Changing a minibinder against a Microviridae peptidase

The binder covers a largely hydrophobic surface on a peptidase from an unclassified Microviridae virus, made of one side of a helix, the edge of a strand and nearby loops. All structures and binding effects here are model predictions, so please don't take them as experimental findings.

Target: MNKMRMNIQILHFLGLMCSNNFHFTVTSALRTPEQNIACNGAVNSQHLTGDAIDFAPYGSTSRASVIRLVEDYVDFDQFIIYPTFFHISFSDDVTRRPRHEIIKRK

Starting binder: RRVRLRLAGVEAELTDAQVGVLLEILDRAGRTDEAVEELRREIERVYSDRELRRLRRRFSPSMTIDPEDADELAAQFLREIRRRQ

In silico complex, binder last:
Amino acid sequence: MNKMRMNIQILHFLGLMCSNNFHFTVTSALRTPEQNIACNGAVNSQHLTGDAIDFAPYGSTSRASVIRLVEDYVDFDQFIIYPTFFHISFSDDVTRRPRHEIIKRK
Amino acid sequence: RRVRLRLAGVEAELTDAQVGVLLEILDRAGRTDEAVEELRREIERVYSDRELRRLRRRFSPSMTIDPEDADELAAQFLREIRRRQ
């Protein structure tokens, strides 16, 4: 079964960011398989299913403040800290518990 | 505050911030189909024009998203709503 869906938790996360007056750019929401390969993404990447976004803060919003907010308040599945942007993903909230996995990439 | 939106017979409880994000996504997307218009009408039912202008003014500068990503998010969100029918 092939599911393409926006995870409603992405909307909740973006709302949390905005409520804290964070400034950010959404840089990827859904990837085609070709886009996923170009980014060296995993074959089963959550971008392919719409359960993840890539984003980056700008202006007065520091990367440290984003990390603190995510760690303290977000029930993420995976949070990947890249050098210039972040990846955050969410679990299916019906059948699978979130991993709360934090990964730093170089 | 939190509001309840009735979307295709399903209720979703959203905060003002979440509605503001949703409005920004819809405003940036190029989609004009009936599902988008139903969602806009439901938001307009719950919020006054003054409140909508306030939301747009507050949340539009916080998040930037290019139109293609906005179209994809809008489509995915609407598909998820329809699936719950």

Changes are always in the binder, and target residues are labelled as such. Each mutant is compared with the parent sequence, meaning the best design so far.

1. The first mutant combines D16E, T64R and I81F. Loop residue T64 forms backbone hydrogen bonds with target F24 and V26; the other two make no steady contact. With these changes, predicted affinity rises, and this becomes the parent sequence. R64 keeps the backbone pairing and adds packing against target T25 and Y58, while binder Q76 gains a hydrogen bond to the target G50 backbone. Arginine's long reach may help, though it isn't tested alone.

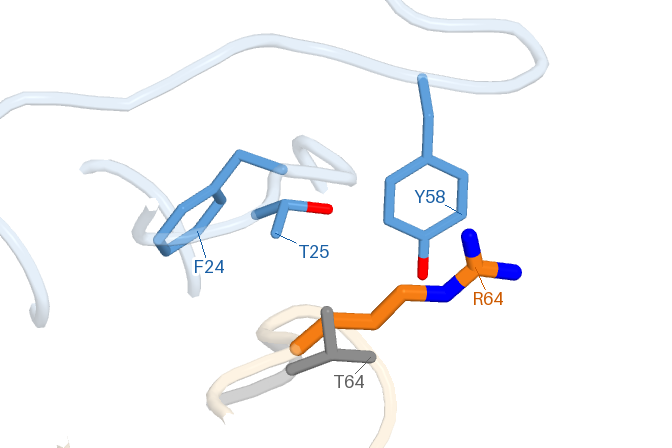
T64R beside target F24, T25 and Y58, with the old side chain gray, the new one orange and target residues blue. Here and below, any dashes link polar atoms that lie close in one sampled model; only those that persist from model to model count as bonds in the text.

2. Next come L14V and R79M. Strand residue L14 packs against target I8, and R79, in helix 4, grazes target L30. Assuming the binder acquires both, the complex is expected to be about as stable as before, so the parent sequence stays. V14 loses its contact and M79 finds target M4, possibly an even trade.

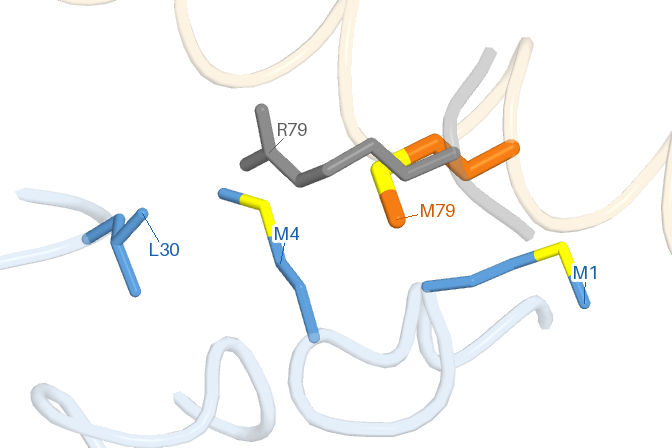
R79M near target M1, M4 and L30.

3. R64F, Q76D and R79I replace the arginine on target T25 and Y58, the glutamine on target M6 and G50, and the arginine near target L30. When they are introduced, the modelled complex is weaker. F64 loses target Y58, D76 only brushes target N7, and I79 makes no steady contact. The thinner packing probably costs something.

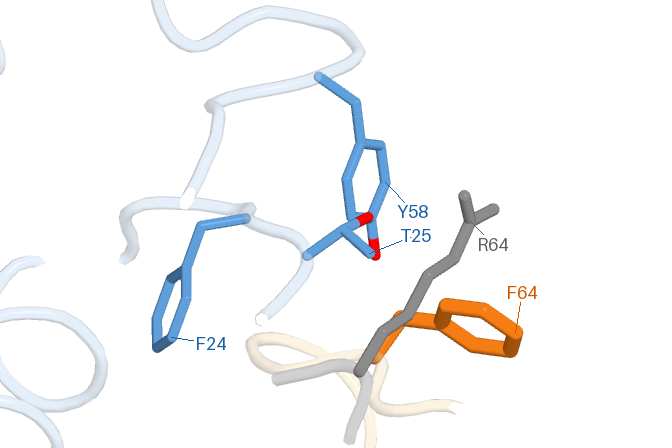
R64F beside target F24, T25 and Y58.

4. This mutant carries V21A, F59L, R64V and R79A. V21 in helix 1 rests on target L11 and L14, F59 in helix 3 on target C18, and the arginines sit as before. The model suggests that the set severely hinders recognition of the target. No reliable pose emerges, leaving no contacts to interpret; shrinking four side chains together may remove too much packing.

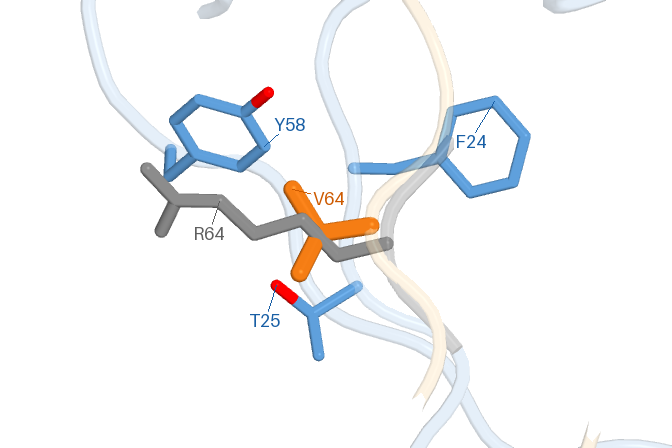
R64V with target F24, T25 and Y58.

5. Here we have S62A, R64T and Q76E. Loop residue S62 touches target C18 and, like R64, pairs with the target strand; Q76 lies on target M6 and G50. Predicted affinity for the target falls. The backbone pairing survives, T64 adds hydrogen bonds to target F24 and T25, and E76 contacts target N7 and G50 but loses M6. As in mutant 3, an acid near that methionine may be unwelcome, but both mutants also give up R64.

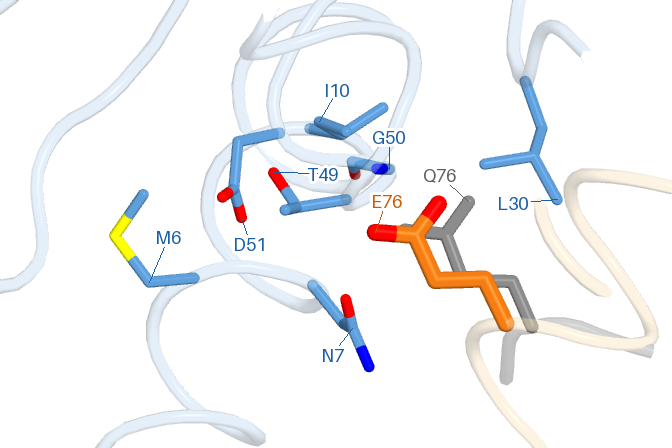
Q76E among target M6, N7, L30 and G50.

6. V21S puts a hydroxyl where valine meets target L11 and L14. With this change, the complex should be about as stable as before, according to the model, and the parent sequence stands. S21 still touches target L14 and hydrogen-bonds to the target L11 backbone, perhaps offsetting the lost packing.

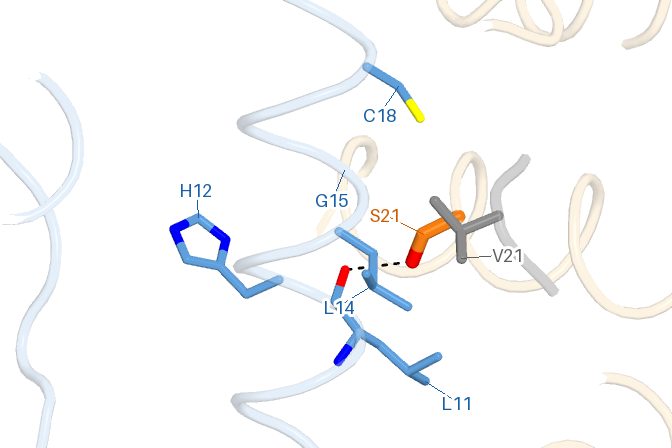
V21S facing target L11, L14 and C18.

7. L14F, F59R, I65L and E72D alter residues that touch target I8, C18, V26 and L30, respectively. Once they are in, the computed complex is weaker. F14 and L65 keep their partners, but R59 and D72 lose theirs, and binder S62 comes off target C18. A charge probably suits that cysteine patch poorly, and aspartate may be too short to reach target L30.

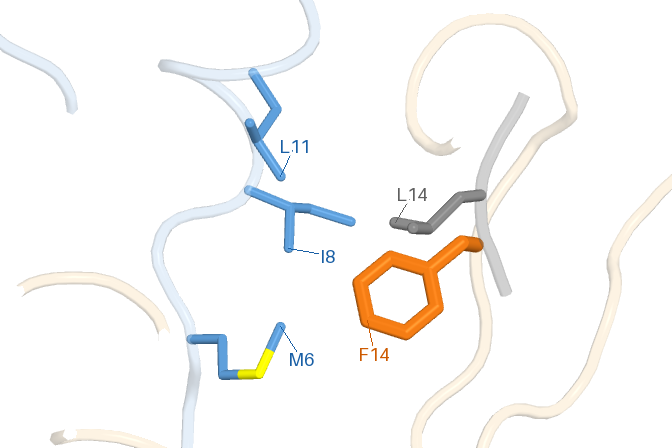
L14F near target M6, I8 and L11.

8. F59L now appears alone, replacing the ring on target C18. The model suggests little effect on recognition, so it isn't kept. Leucine packs against the same cysteine, implying that an aromatic ring is optional here and that F59L by itself doesn't account for mutant 4.

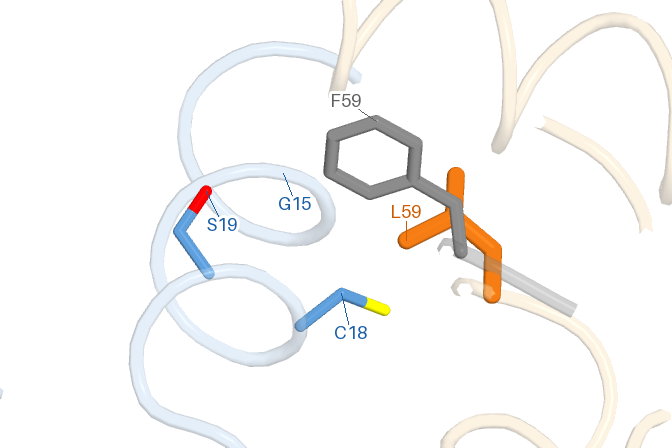
F59L beside target G15, C18 and S19.

9. A17V, L73F and F77W enlarge three residues: A17 on target G15, L73 on target A29, and F77 on target M6 and L11. Modified this way, the binder has lower predicted affinity. V17 stays on target G15, F73 additionally reaches target M6, I10 and L14, and W77 touches target I8 and L11. Binder Q76 leaves target G50, so the extra bulk may disturb how helix 4 sits.

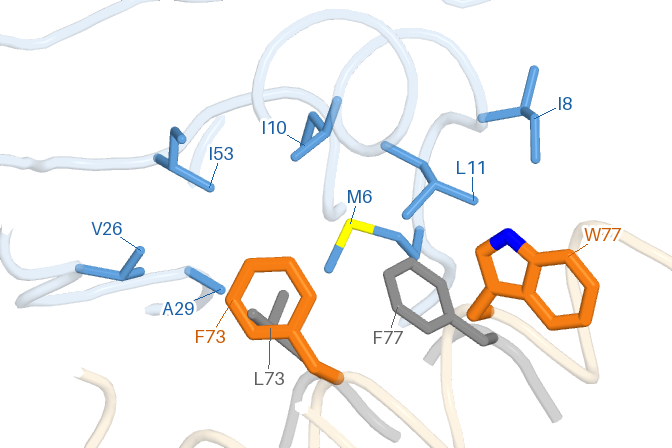
L73F and F77W among target M6, I8, I10, L11 and A29.

10. Next are Q18D and Q76I. Q18 packs on target L11 and H12 and hydrogen-bonds to H12 and the target I8 backbone; Q76 contacts target M6 and G50. Given both changes, the complex is predicted to be more stable, making this the parent sequence. D18 retains the target L11 and H12 contacts, I76 packs on target G50, and binder R58 gains hydrogen bonds to target N21 and the C18 backbone. Aspartate can suit histidine and isoleucine a greasy patch, but their contributions can't be separated.

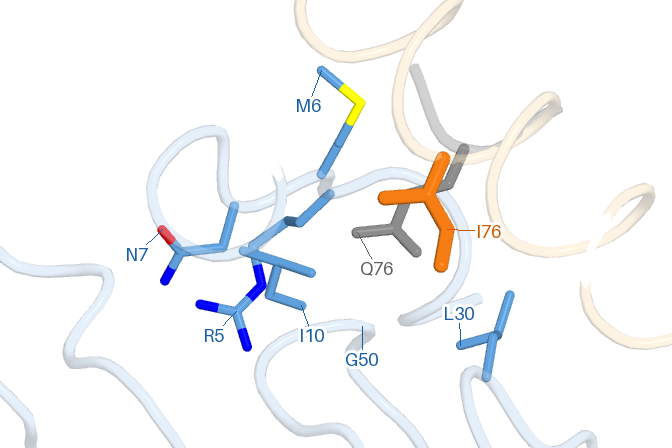
Q76I among target M6, N7, L30 and G50.

11. S62A and I76F change residues resting on target C18 and G50, respectively. When they are introduced, the modelled complex is essentially no different, and neither is kept. A62 preserves the pairing with target F24 and adds a backbone hydrogen bond to target Y58, while F76 also reaches target N7. The serine hydroxyl looks dispensable.

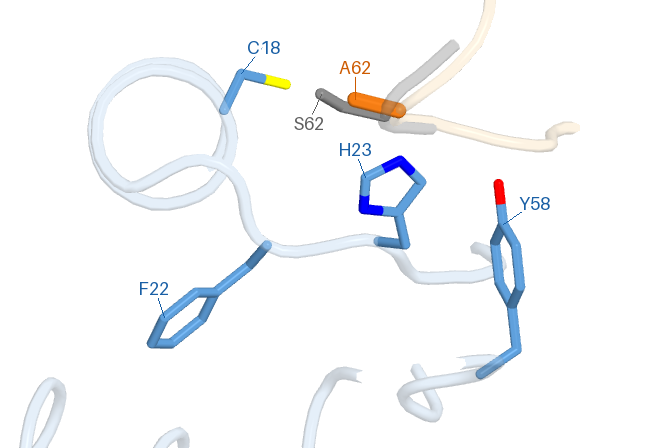
S62A near target C18, F22, H23 and Y58.

12. A17T and L73W revisit the residues on target G15 and A29. The model suggests that they hinder recognition. T17 keeps its contact and W73 spreads across target M6, L14, V26, A29 and I53, but binder V21 and R58 lose target C18, and R58 also loses target N21. Crowding seems plausible, although, as in mutant 9, positions 17 and 73 grow together.

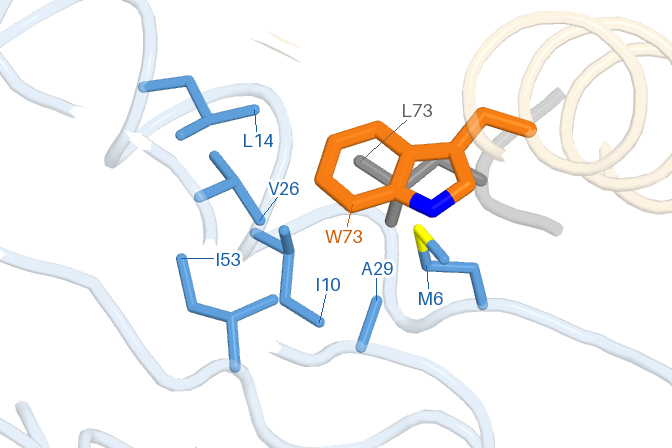
L73W among target M6, L14, V26, A29 and I53.

13. F81L changes a helix 4 residue with no steady target contact. Predicted affinity holds steady, and F81 stays. Leucine makes no lasting contact either, which probably explains the indifference.

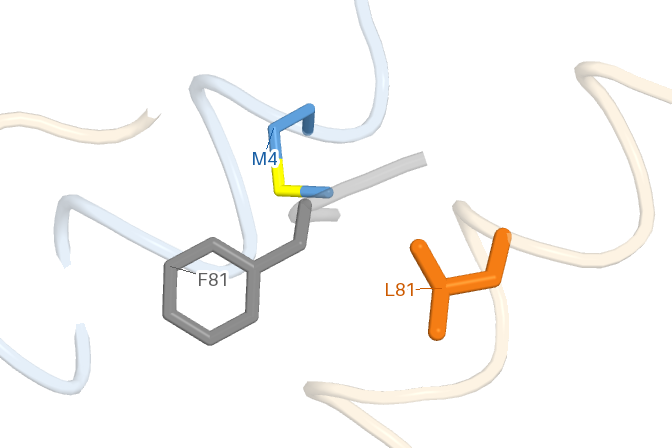
F81L near target M4, with the old binder laid onto the new pose.

14. This mutant has R64I, D69E, L73F and F77K. R64 pairs with the target strand, D69 skims target V26 through A29, L73 touches target A29, and F77 lies on target I10 and L11. Should the binder acquire all four, the complex is expected to be far less stable. The model finds no convincing pose. Lysine against hydrophobic residues is a likely liability, but the others may contribute.

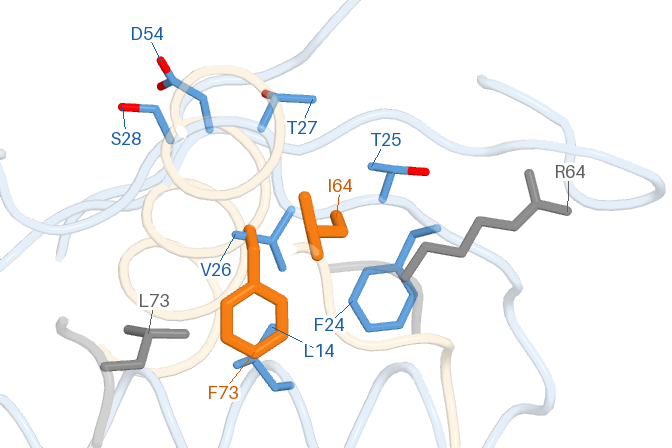
R64I and L73F near target F24, T25 and V26, with the mutant laid onto the parent's pose.

15. D69V replaces the helix 4 aspartate that only skims target V26 through A29. With it, the predicted complex is tighter, giving a new parent sequence. Valine packs against target V26, T27 and S28, while binder E72 gains a hydrogen bond to the target A29 backbone and A17 reaches target S19. A small nonpolar group probably settles here more easily than a carboxylate, which must shed water.

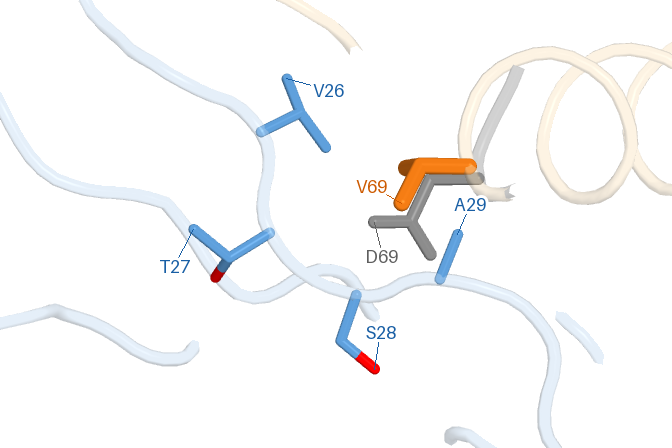
D69V against target V26, T27, S28 and A29.

16. E72L and L73H alter neighbours: E72 packs on target A29 and L30 and hydrogen-bonds to their backbone, and L73 touches target A29. The model suggests that the pair greatly impairs recognition. The pose shifts, with L72 on target M4 and L30, H73 on target M6 and A29, and binder V69 off target V26. Losing glutamate's hydrogen bonds or putting polar histidine into a greasy spot could be responsible.

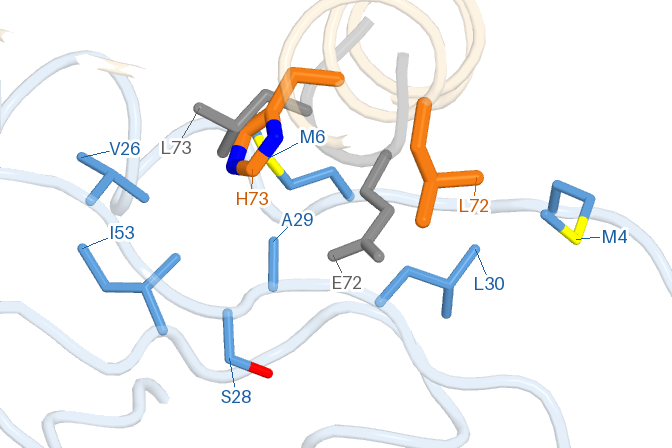
E72L and L73H near target M4, M6, A29 and L30.

17. Now come T15S, L52I, I65V and E80G. I65 lightly touches target V26, and the rest have no steady contact. Through these changes, predicted affinity rises, and this becomes the parent sequence. V65 still grazes target V26 and G80 brushes target M4, while binder L73 gains target V26 and F77 gains target M6. Helix 4 may settle better, but the contacts offer no clear cause.

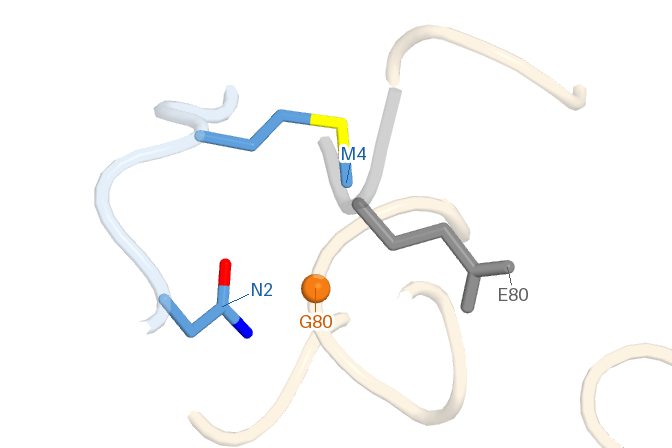
E80G near target N2 and M4.

18. R84S shortens a tail residue that touches target M1. Assuming this change, computed stability is about the same, so R84 stays. Serine loses the contact, suggesting that it matters little.

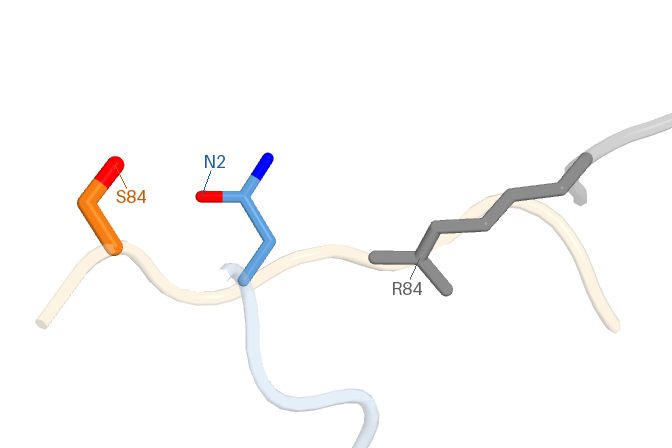
R84S near target N2, with the old binder laid onto the new pose.

The best design is mutant 17, which accumulates the changes from mutants 1, 10, 15 and 17. It is predicted to bind far better than the starting binder, with a confidently modelled interface.

Final binder: RRVRLRLAGVEAELSEADVGVLLEILDRAGRTDEAVEELRREIERVYSDREIRRLRRRFSPSMRVDPEVADELAAIFLRGFRRRQ

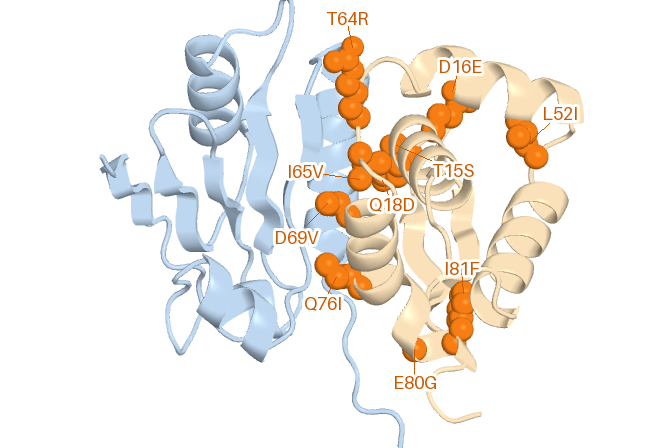
The final complex, with the target pale blue, the binder pale orange and side chains that differ from the start as orange spheres.

The predictions favor a binder loop whose positions 62 and 64 pair backbone to backbone with target F24 and V26, with R64 reaching target T25 and Y58. Against the target helix, they favor small A17 at target G15, D18 beside target H12, valine or serine at 21, and phenylalanine or leucine at 59 on target C18. Binder helix 4 does best with compact, nonpolar V69, L73 and I76, with F77 on target M6, I10 and L11, and with E72 hydrogen-bonding to the target A29 backbone.

The things to avoid, inferred from combined changes, are charges at 59 or 77, acids at 76, shortening E72 or making it nonpolar, and enlarging 17 and 73 together. Every mutant with a ring at 73 fares worse in the model, even when that ring touches more of the target.